Mutating an antibody Fv against a DUF4880 domain-containing protein

The target was a DUF4880 domain-containing protein from Burkholderiales: METNEWIARCSARLHAQWPRLHREQRDEVARDLWHDQRWQQSEPEVAVVEWLSQGIPVPVGTQL

The starting antibody Fv was: VH: EVHLLESGGNLVQPGGSLRLSCAASGFDIYSKALSWVRQAPGKGLEWVSGVILILGIRDYADAVKGRFTITRDNSKNTLYLQMNSLRAEDTAIYYCAKGLSIDLGLYFDSWGQGTLVTVSS VL: DIQMTQSPSSLSASVGDRVTITCQASQDIEDELAWYQQKPGKAPELRIYDATTLHTGVPSRFSGSGSGTDFTFTISSLQPEDIATYYCQQGSSRLATFGPGTKVDIK

A model of the two together, with the target as the first chain:
Amino acid sequence: METNEWIARCSARLHAQWPRLHREQRDEVARDLWHDQRWQQSEPEVAVVEWLSQGIPVPVGTQL
Amino acid sequence: EVHLLESGGNLVQPGGSLRLSCAASGFDIYSKALSWVRQAPGKGLEWVSGVILILGIRDYADAVKGRFTITRDNSKNTLYLQMNSLRAEDTAIYYCAKGLSIDLGLYFDSWGQGTLVTVSS
Amino acid sequence: DIQMTQSPSSLSASVGDRVTITCQASQDIEDELAWYQQKPGKAPELRIYDATTLHTGVPSRFSGSGSGTDFTFTISSLQPEDIATYYCQQGSSRLATFGPGTKVDIK
Repeated sequence: METNEWIARCSARLHAQWPRLHREQRDEVARDLWHDQRWQQSEPEVAVVEWLSQGIPVPVGTQL
Repeated sequence: EVHLLESGGNLVQPGGSLRLSCAASGFDIYSKALSWVRQAPGKGLEWVSGVILILGIRDYADAVKGRFTITRDNSKNTLYLQMNSLRAEDTAIYYCAKGLSIDLGLYFDSWGQGTLVTVSS
Repeated sequence: DIQMTQSPSSLSASVGDRVTITCQASQDIEDELAWYQQKPGKAPELRIYDATTLHTGVPSRFSGSGSGTDFTFTISSLQPEDIATYYCQQGSSRLATFGPGTKVDIK
């Protein structure tokens, strides 16, 4: 799956989770998840669900 | 019970630095949207900065971008506002405020009492 | 940036009067507007969000209306405890913007 497609599907799954989250914020989160190697081999929707199920600790300050 | 307590407001010279604290109780700051909102003496409210920690999102008003940074202490349930290159126009009461939810994060349903920052030579 | 204006800047009214405050956004914000009450020396308190939704515990004499760019906050029967400054605030972008405030006094 191409990177842009993964990010777009991830952003759409985040939109389903938080309907009022702004597009630019969803896209930012989706890109951050893509750069975490744990999720690159998963389908984007699965990655979001797994990420949320971990008691929701997000990597703090991860900027690349 | 949700409670927010700001501290660290002080008198500082222009060009100086100051760190404000927002200590939270009754909720985990990591799972909420939080903002700093300021009010100059006798003036209106101005949103300064916001964070959604669980999403890794930080936003800043143009007036403070590059000078102010939100950070946190994982062990203390406390949000910080690091203020550098302070100017006279940064003089204000600084409030910490909690959003209704992650995606209604700019509707502030809980506020602290504020902490006064004075920037004067 | 979305700029917010309010009218009037101040008003005085008698107990029991209907009070109306207006707020205007520089662009269409749908219904993504809040109203806050700030009593002297206190932090602001959320009264209304999404233009018309009363926050939990807010008395029914408070109401909001409008959409798009023009919004109204109404106190149907002004009470002494309603002396405050009222702010509108847009939540439509990832940045919040407050209006300049409307001071409401009795008499």

Residues are numbered sequentially along each chain, and antibody residues are marked heavy-chain or light-chain. All structures and binding effects described here were computed, not measured.

The target site combined loop residues Trp18 to His22 and Ile56 with helical residues including Gln25, Glu28, Val29 and Trp51. The heavy chain covered the hydrophobic part, while the light chain formed salt bridges with Arg20 and Glu28. Each candidate was built from the best design so far, called the working design.

1. With heavy-chain Leu104 to Gly, light-chain Glu32 to Phe and light-chain Asp50 to Lys, binding was predicted to be severely compromised. All three original residues had met target Arg20, the leucine by packing and the acids by salt bridges. No reliable pose emerged, plausibly because the arginine lost these partners and faced a positive lysine.

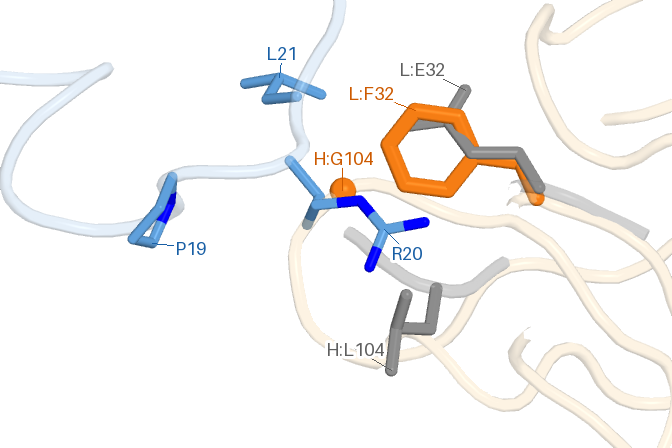
Heavy-chain Leu104 to Gly and light-chain Glu32 to Phe, overlaid on the earlier pose near target Pro19, Arg20 and Leu21, with old side chains gray, new ones orange and target residues blue. Each close-up shows one of several predicted models, with close polar atoms joined by dashes; the text follows the consensus of the predictions, so the two can differ.

2. The candidate carrying heavy-chain Ile102 to Phe, light-chain Ser93 to Thr and light-chain Arg94 to Met was compared with the working design. Its predicted binding was far worse. In the working design, Ile102 packed against target Trp18, the Ser93 backbone hydrogen-bonded to His22, and Arg94 lay against Gln25 and paired with Glu28. Methionine cannot form that salt bridge, but without a dependable pose the cause remained uncertain.

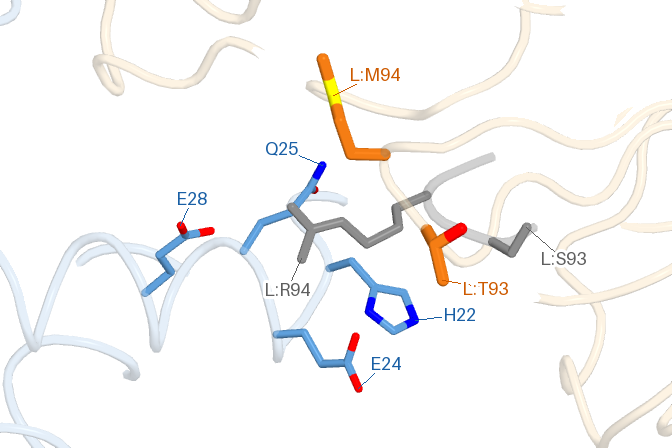
Light-chain Arg94 to Met and Ser93 to Thr near target His22, Gln25 and Glu28.

3. When heavy-chain Ile102 to Leu, heavy-chain Leu104 to Pro and light-chain Asp50 to Thr were introduced, predicted affinity fell sharply. The candidate could not be placed with confidence. Threonine removed a charge partner for target Arg20, and proline may have distorted the CDR-H3 loop that packed against Trp18 and Arg20.

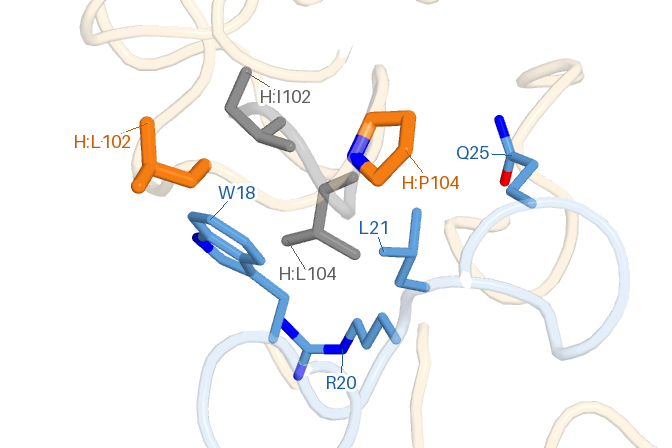
Heavy-chain Leu104 to Pro and Ile102 to Leu near target Trp18, Arg20 and Leu21.

4. Light-chain Glu32 to Trp, Ser93 to Leu and Arg94 to His would probably have weakened binding greatly. No convincing complex was found. Tryptophan and the mostly neutral histidine were unlikely to replace the salt bridges to target Arg20 and Glu28, and leucine added bulk beside His22.

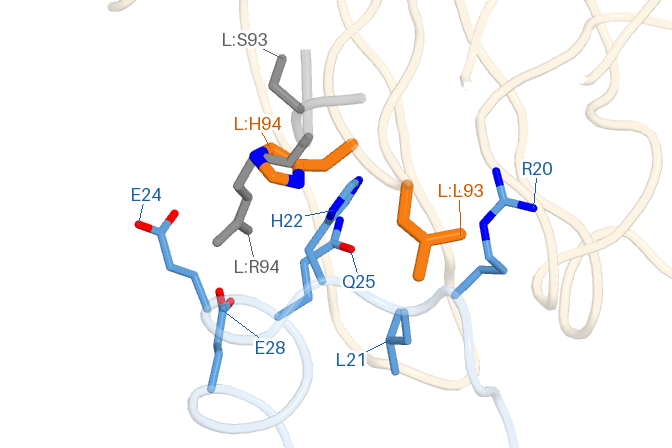
Light-chain Arg94 to His and Ser93 to Leu, overlaid on the earlier pose near target Arg20, His22, Gln25 and Glu28.

5. Heavy-chain Ile54 to Met, Ile57 to Lys and Leu104 to Val were assessed together, and predicted binding was judged much poorer. The original residues had packed against target Ile56, against Gln25 and Val29, and against Arg20, respectively. Lysine may have suited the nonpolar Val29 badly, though the pose was too uncertain to tell.

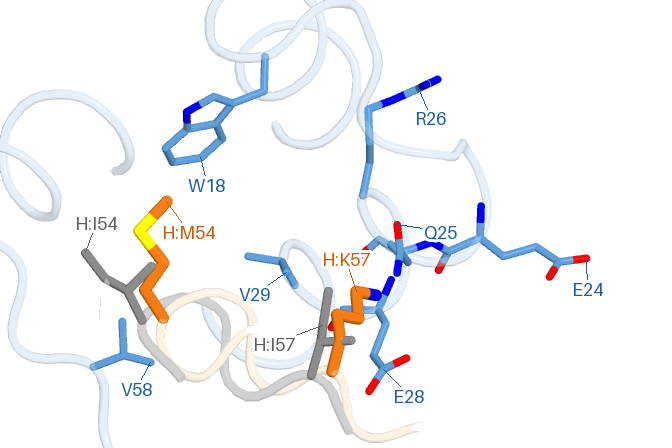
Heavy-chain Ile54 to Met and Ile57 to Lys, overlaid on the earlier pose near target Gln25, Glu28, Val29 and Val58.

6. When heavy-chain Asp28 to Thr, Ile54 to Lys and Leu106 to Asn were made, computed affinity dropped steeply, again without a reliable pose. Only Ile54 had been in steady contact, with target Ile56. A charge on that hydrophobic spot was one possible cause, alongside indirect effects of the other mutations.

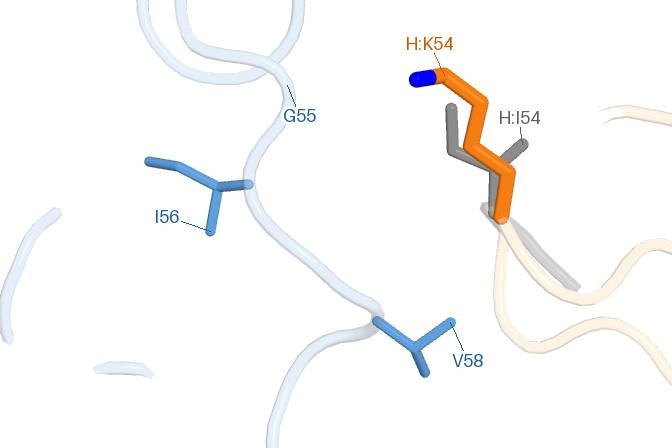
Heavy-chain Ile54 to Lys near target Gly55, Ile56 and Val58.

7. With light-chain Asp50 to Ser and Gly91 to Arg, binding was predicted to improve. Gly91 had only grazed target His22, whereas Arg91 hydrogen-bonded to the Arg20 backbone and, through its own backbone, to His22. Ser50 gave up the salt bridge to Arg20, but light-chain Asp31 formed one instead. The new bonds may have outweighed the repulsion between the two nearby arginines. This became the working design.

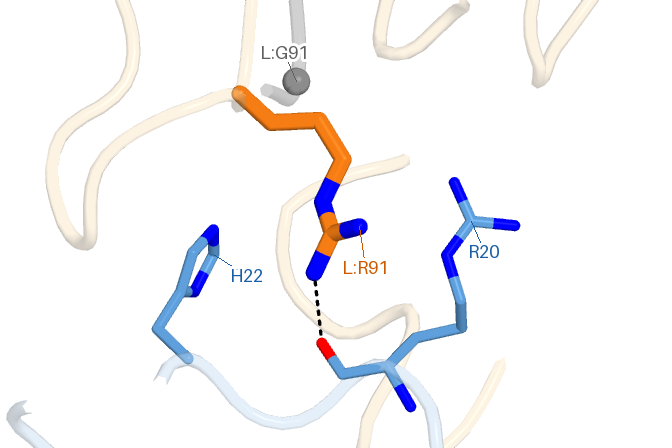
Light-chain Gly91 to Arg near target Arg20 and His22.

8. The next candidate combined heavy-chain Leu53 to Phe, heavy-chain Ile54 to Val and light-chain Ser50 to Asp. Its predicted binding was better. The pose shifted, and Asp50 regained the salt bridge to target Arg20 as light-chain Asp31 lost it. Val54 packed against Ile56, whereas Ile54 had been only brushing Trp51. Heavy-chain Ile57 gained contact with Glu28, and heavy-chain Tyr30 lost Pro57. Neither residue at heavy-chain position 53 made steady contact. The gain could not be assigned to one mutation, and all three were carried forward with light-chain Arg91.

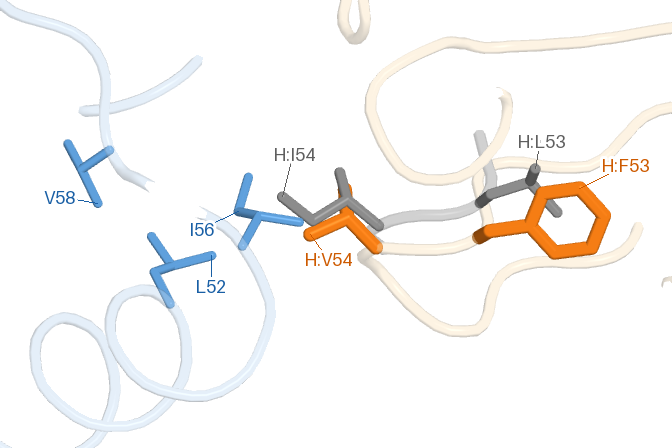
Heavy-chain Ile54 to Val and Leu53 to Phe near target Leu52, Ile56 and Val58.

9. When heavy-chain Ile52 to Phe and Leu106 to Val were introduced, predicted affinity fell. Ile52 had lightly touched target Leu21 and Gln25, and Phe52 reached only Gln25. Val106 lost a marginal contact with His22, and heavy-chain Ile57 left Glu28. These peripheral residues may have helped position their neighbors.

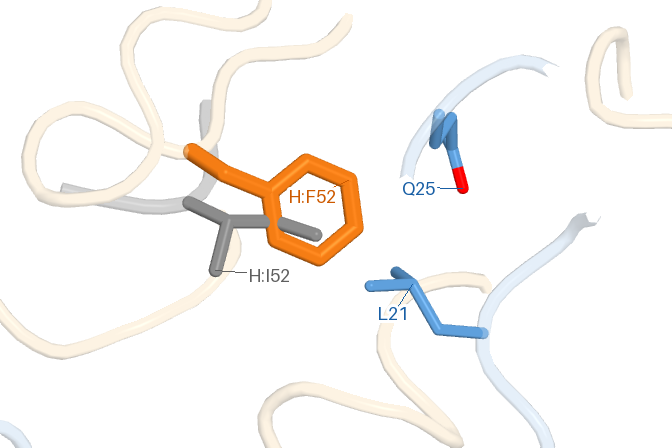
Heavy-chain Ile52 to Phe near target Leu21 and Gln25.

10. Heavy-chain Tyr30 to Leu and Ser31 to Lys would probably have left binding about the same. Leucine lost the tyrosine's packing against target Ile56, and position 31 made no steady contact either way. The tyrosine contact therefore seemed dispensable, but the working design was retained.

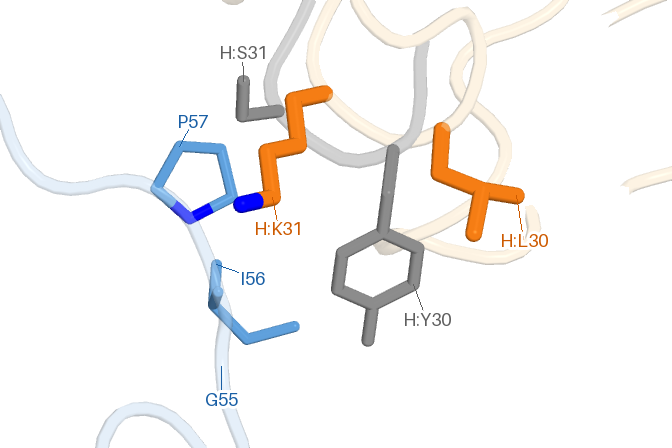
Heavy-chain Tyr30 to Leu and Ser31 to Lys near target Gly55, Ile56 and Pro57.

11. Heavy-chain Leu55 to Ile and Ser101 to Pro were evaluated as a pair, and predicted binding was judged worse. Ile55 kept the packing against target Trp18, Leu21 and Trp51 and added Val29. However, heavy-chain Ile102 lost Trp18, and light-chain Ser92 lost its backbone hydrogen bond to His22. Position 101 had no steady contact before or after, but proline may have reshaped CDR-H3.

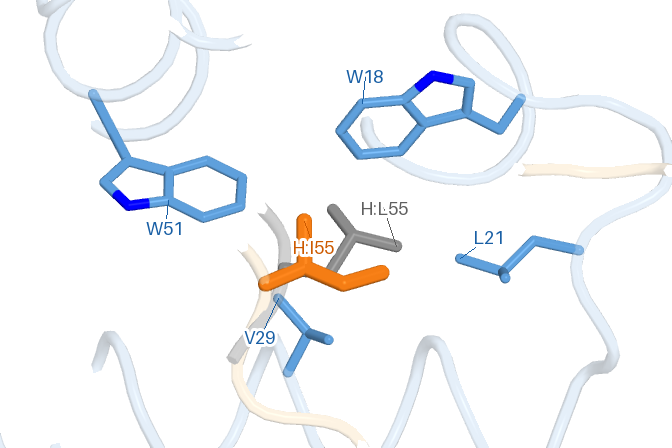
Heavy-chain Leu55 to Ile near target Trp18, Leu21, Val29 and Trp51.

12. When heavy-chain Asp59 to Glu, light-chain Asp50 to Glu and light-chain Arg91 to Asn were made, computed affinity fell a long way. Glu59 kept the hydrogen bond to target Gln25 but sat near the like-charged Glu28. Glu50 still paired with Arg20, while Asn91 kept the His22 bond and lost the one to the Arg20 backbone. In the shifted pose, heavy-chain Ile57 and light-chain Arg94 lost Glu28, and heavy-chain Asp103 lost Leu21. New contacts from heavy-chain Ser31 to Pro57 and light-chain Asp31 to Arg20 apparently did not compensate.

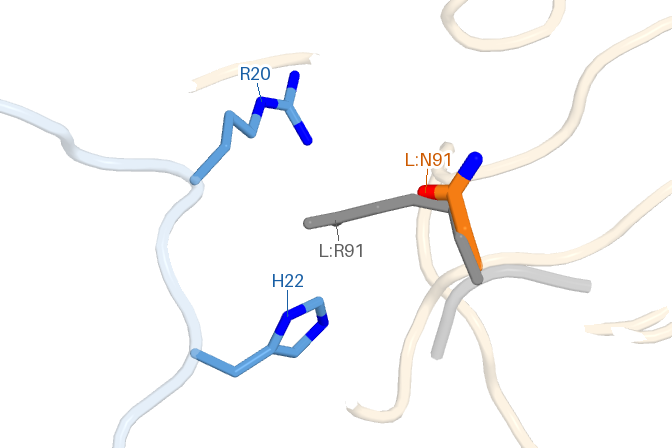
Light-chain Arg91 to Asn near target Arg20 and His22.

13. With heavy-chain Ile57 to Val and Leu104 to Trp, binding was predicted to suffer badly. The shorter valine still reached target Gln25 but no longer Glu28 or Val29. Tryptophan packed against Arg20 as leucine had. The contacts pointed to lost packing along the helix, although the bulky tryptophan could not be excluded as a cause.

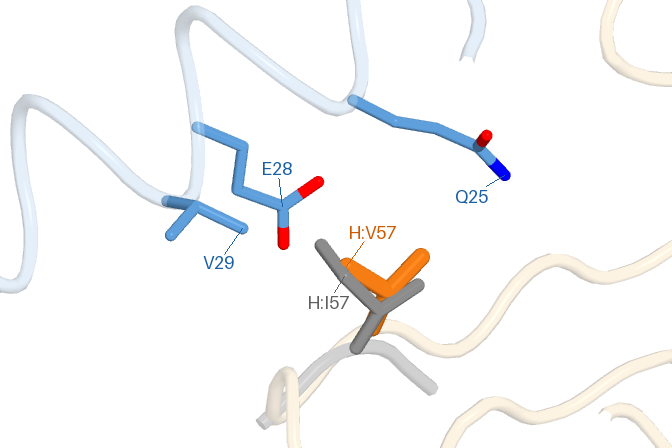
Heavy-chain Ile57 to Val near target Gln25, Glu28 and Val29.

14. Light-chain Asp50 to Arg and Ser93 to Val were tested against the working design. Predicted binding was far worse. Val93 preserved the backbone hydrogen bond to target His22, but Arg50 replaced a salt bridge with a positive charge pressed against Arg20. Repulsion was the likely cause, even though light-chain Asp31 again paired with Arg20. Heavy-chain Ile57 also lost Glu28.

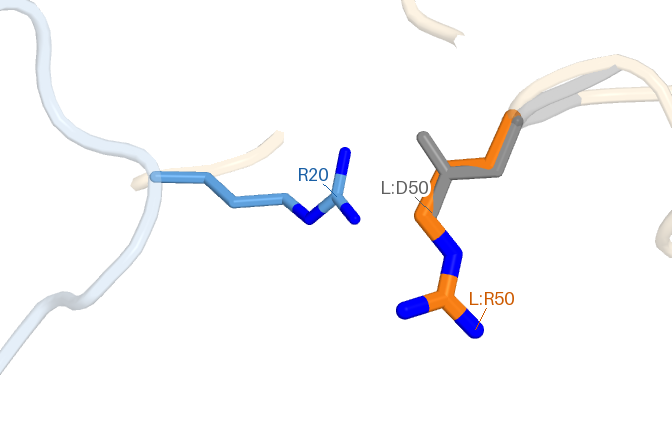
Light-chain Asp50 to Arg near target Arg20, with the old binder overlaid on the new pose.

15. When heavy-chain Asp59 to Pro and light-chain Asp31 to Trp were introduced, predicted affinity declined. Proline could not keep the hydrogen bond to target Gln25, and tryptophan only skimmed Arg20 from a position that had made no steady contact. Heavy-chain Ile57 and light-chain Arg94 both lost Glu28, suggesting a looser hold on the helix.

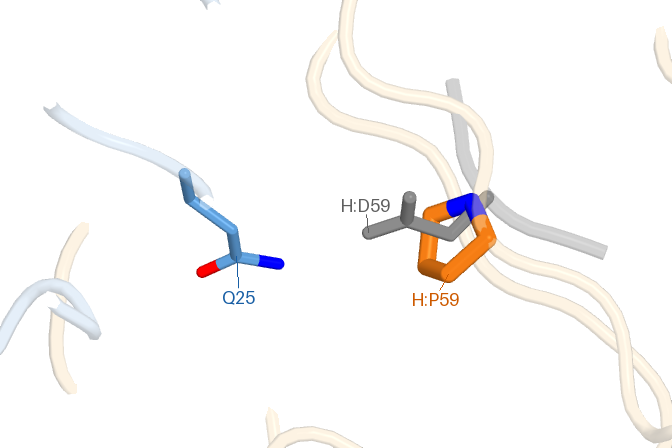
Heavy-chain Asp59 to Pro near target Gln25.

Candidate 8 was the best overall, with a confidently modelled interface and far better predicted binding than the start. It retained heavy-chain Leu53 to Phe, heavy-chain Ile54 to Val and light-chain Gly91 to Arg: VH: EVHLLESGGNLVQPGGSLRLSCAASGFDIYSKALSWVRQAPGKGLEWVSGVIFVLGIRDYADAVKGRFTITRDNSKNTLYLQMNSLRAEDTAIYYCAKGLSIDLGLYFDSWGQGTLVTVSS VL: DIQMTQSPSSLSASVGDRVTITCQASQDIEDELAWYQQKPGKAPELRIYDATTLHTGVPSRFSGSGSGTDFTFTISSLQPEDIATYYCQQRSSRLATFGPGTKVDIK

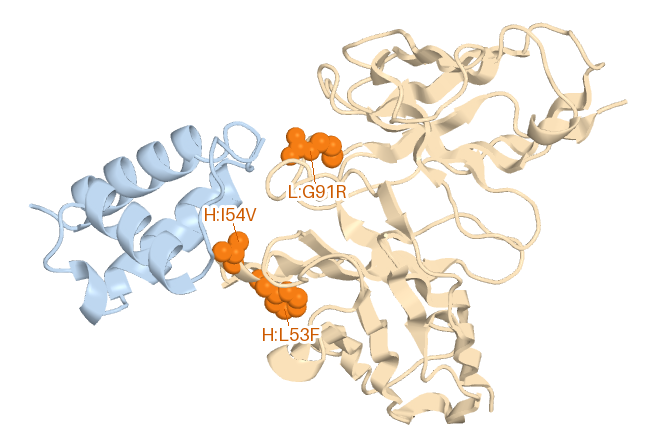
The final complex, with the target pale blue, the binder pale orange and side chains differing from the start as orange spheres.

The predictions favored surrounding target Arg20 with acids at light-chain positions 32 and 50, packing from heavy-chain Leu104, and hydrogen bonds to its backbone from heavy-chain Asp103 and light-chain Arg91. Target His22 was held by the backbone of light-chain residues 91 to 93. The hydrophobic surface of Trp18, Leu21, Trp51 and Ile56 suited aliphatic side chains, namely heavy-chain Val54, Leu55 and Ile102. Along the helix, the favored partners were heavy-chain Ile57 for packing, heavy-chain Asp59 for a hydrogen bond to Gln25, and light-chain Arg94 for a salt bridge to Glu28.

The predictions disfavored candidates with a positive charge at light-chain position 50, lysine or a shorter side chain at heavy-chain position 57, lysine at heavy-chain position 54, proline in CDR-H3, or replacement of light-chain Arg94. Because every mutation was made alongside others, these preferences remained inferences.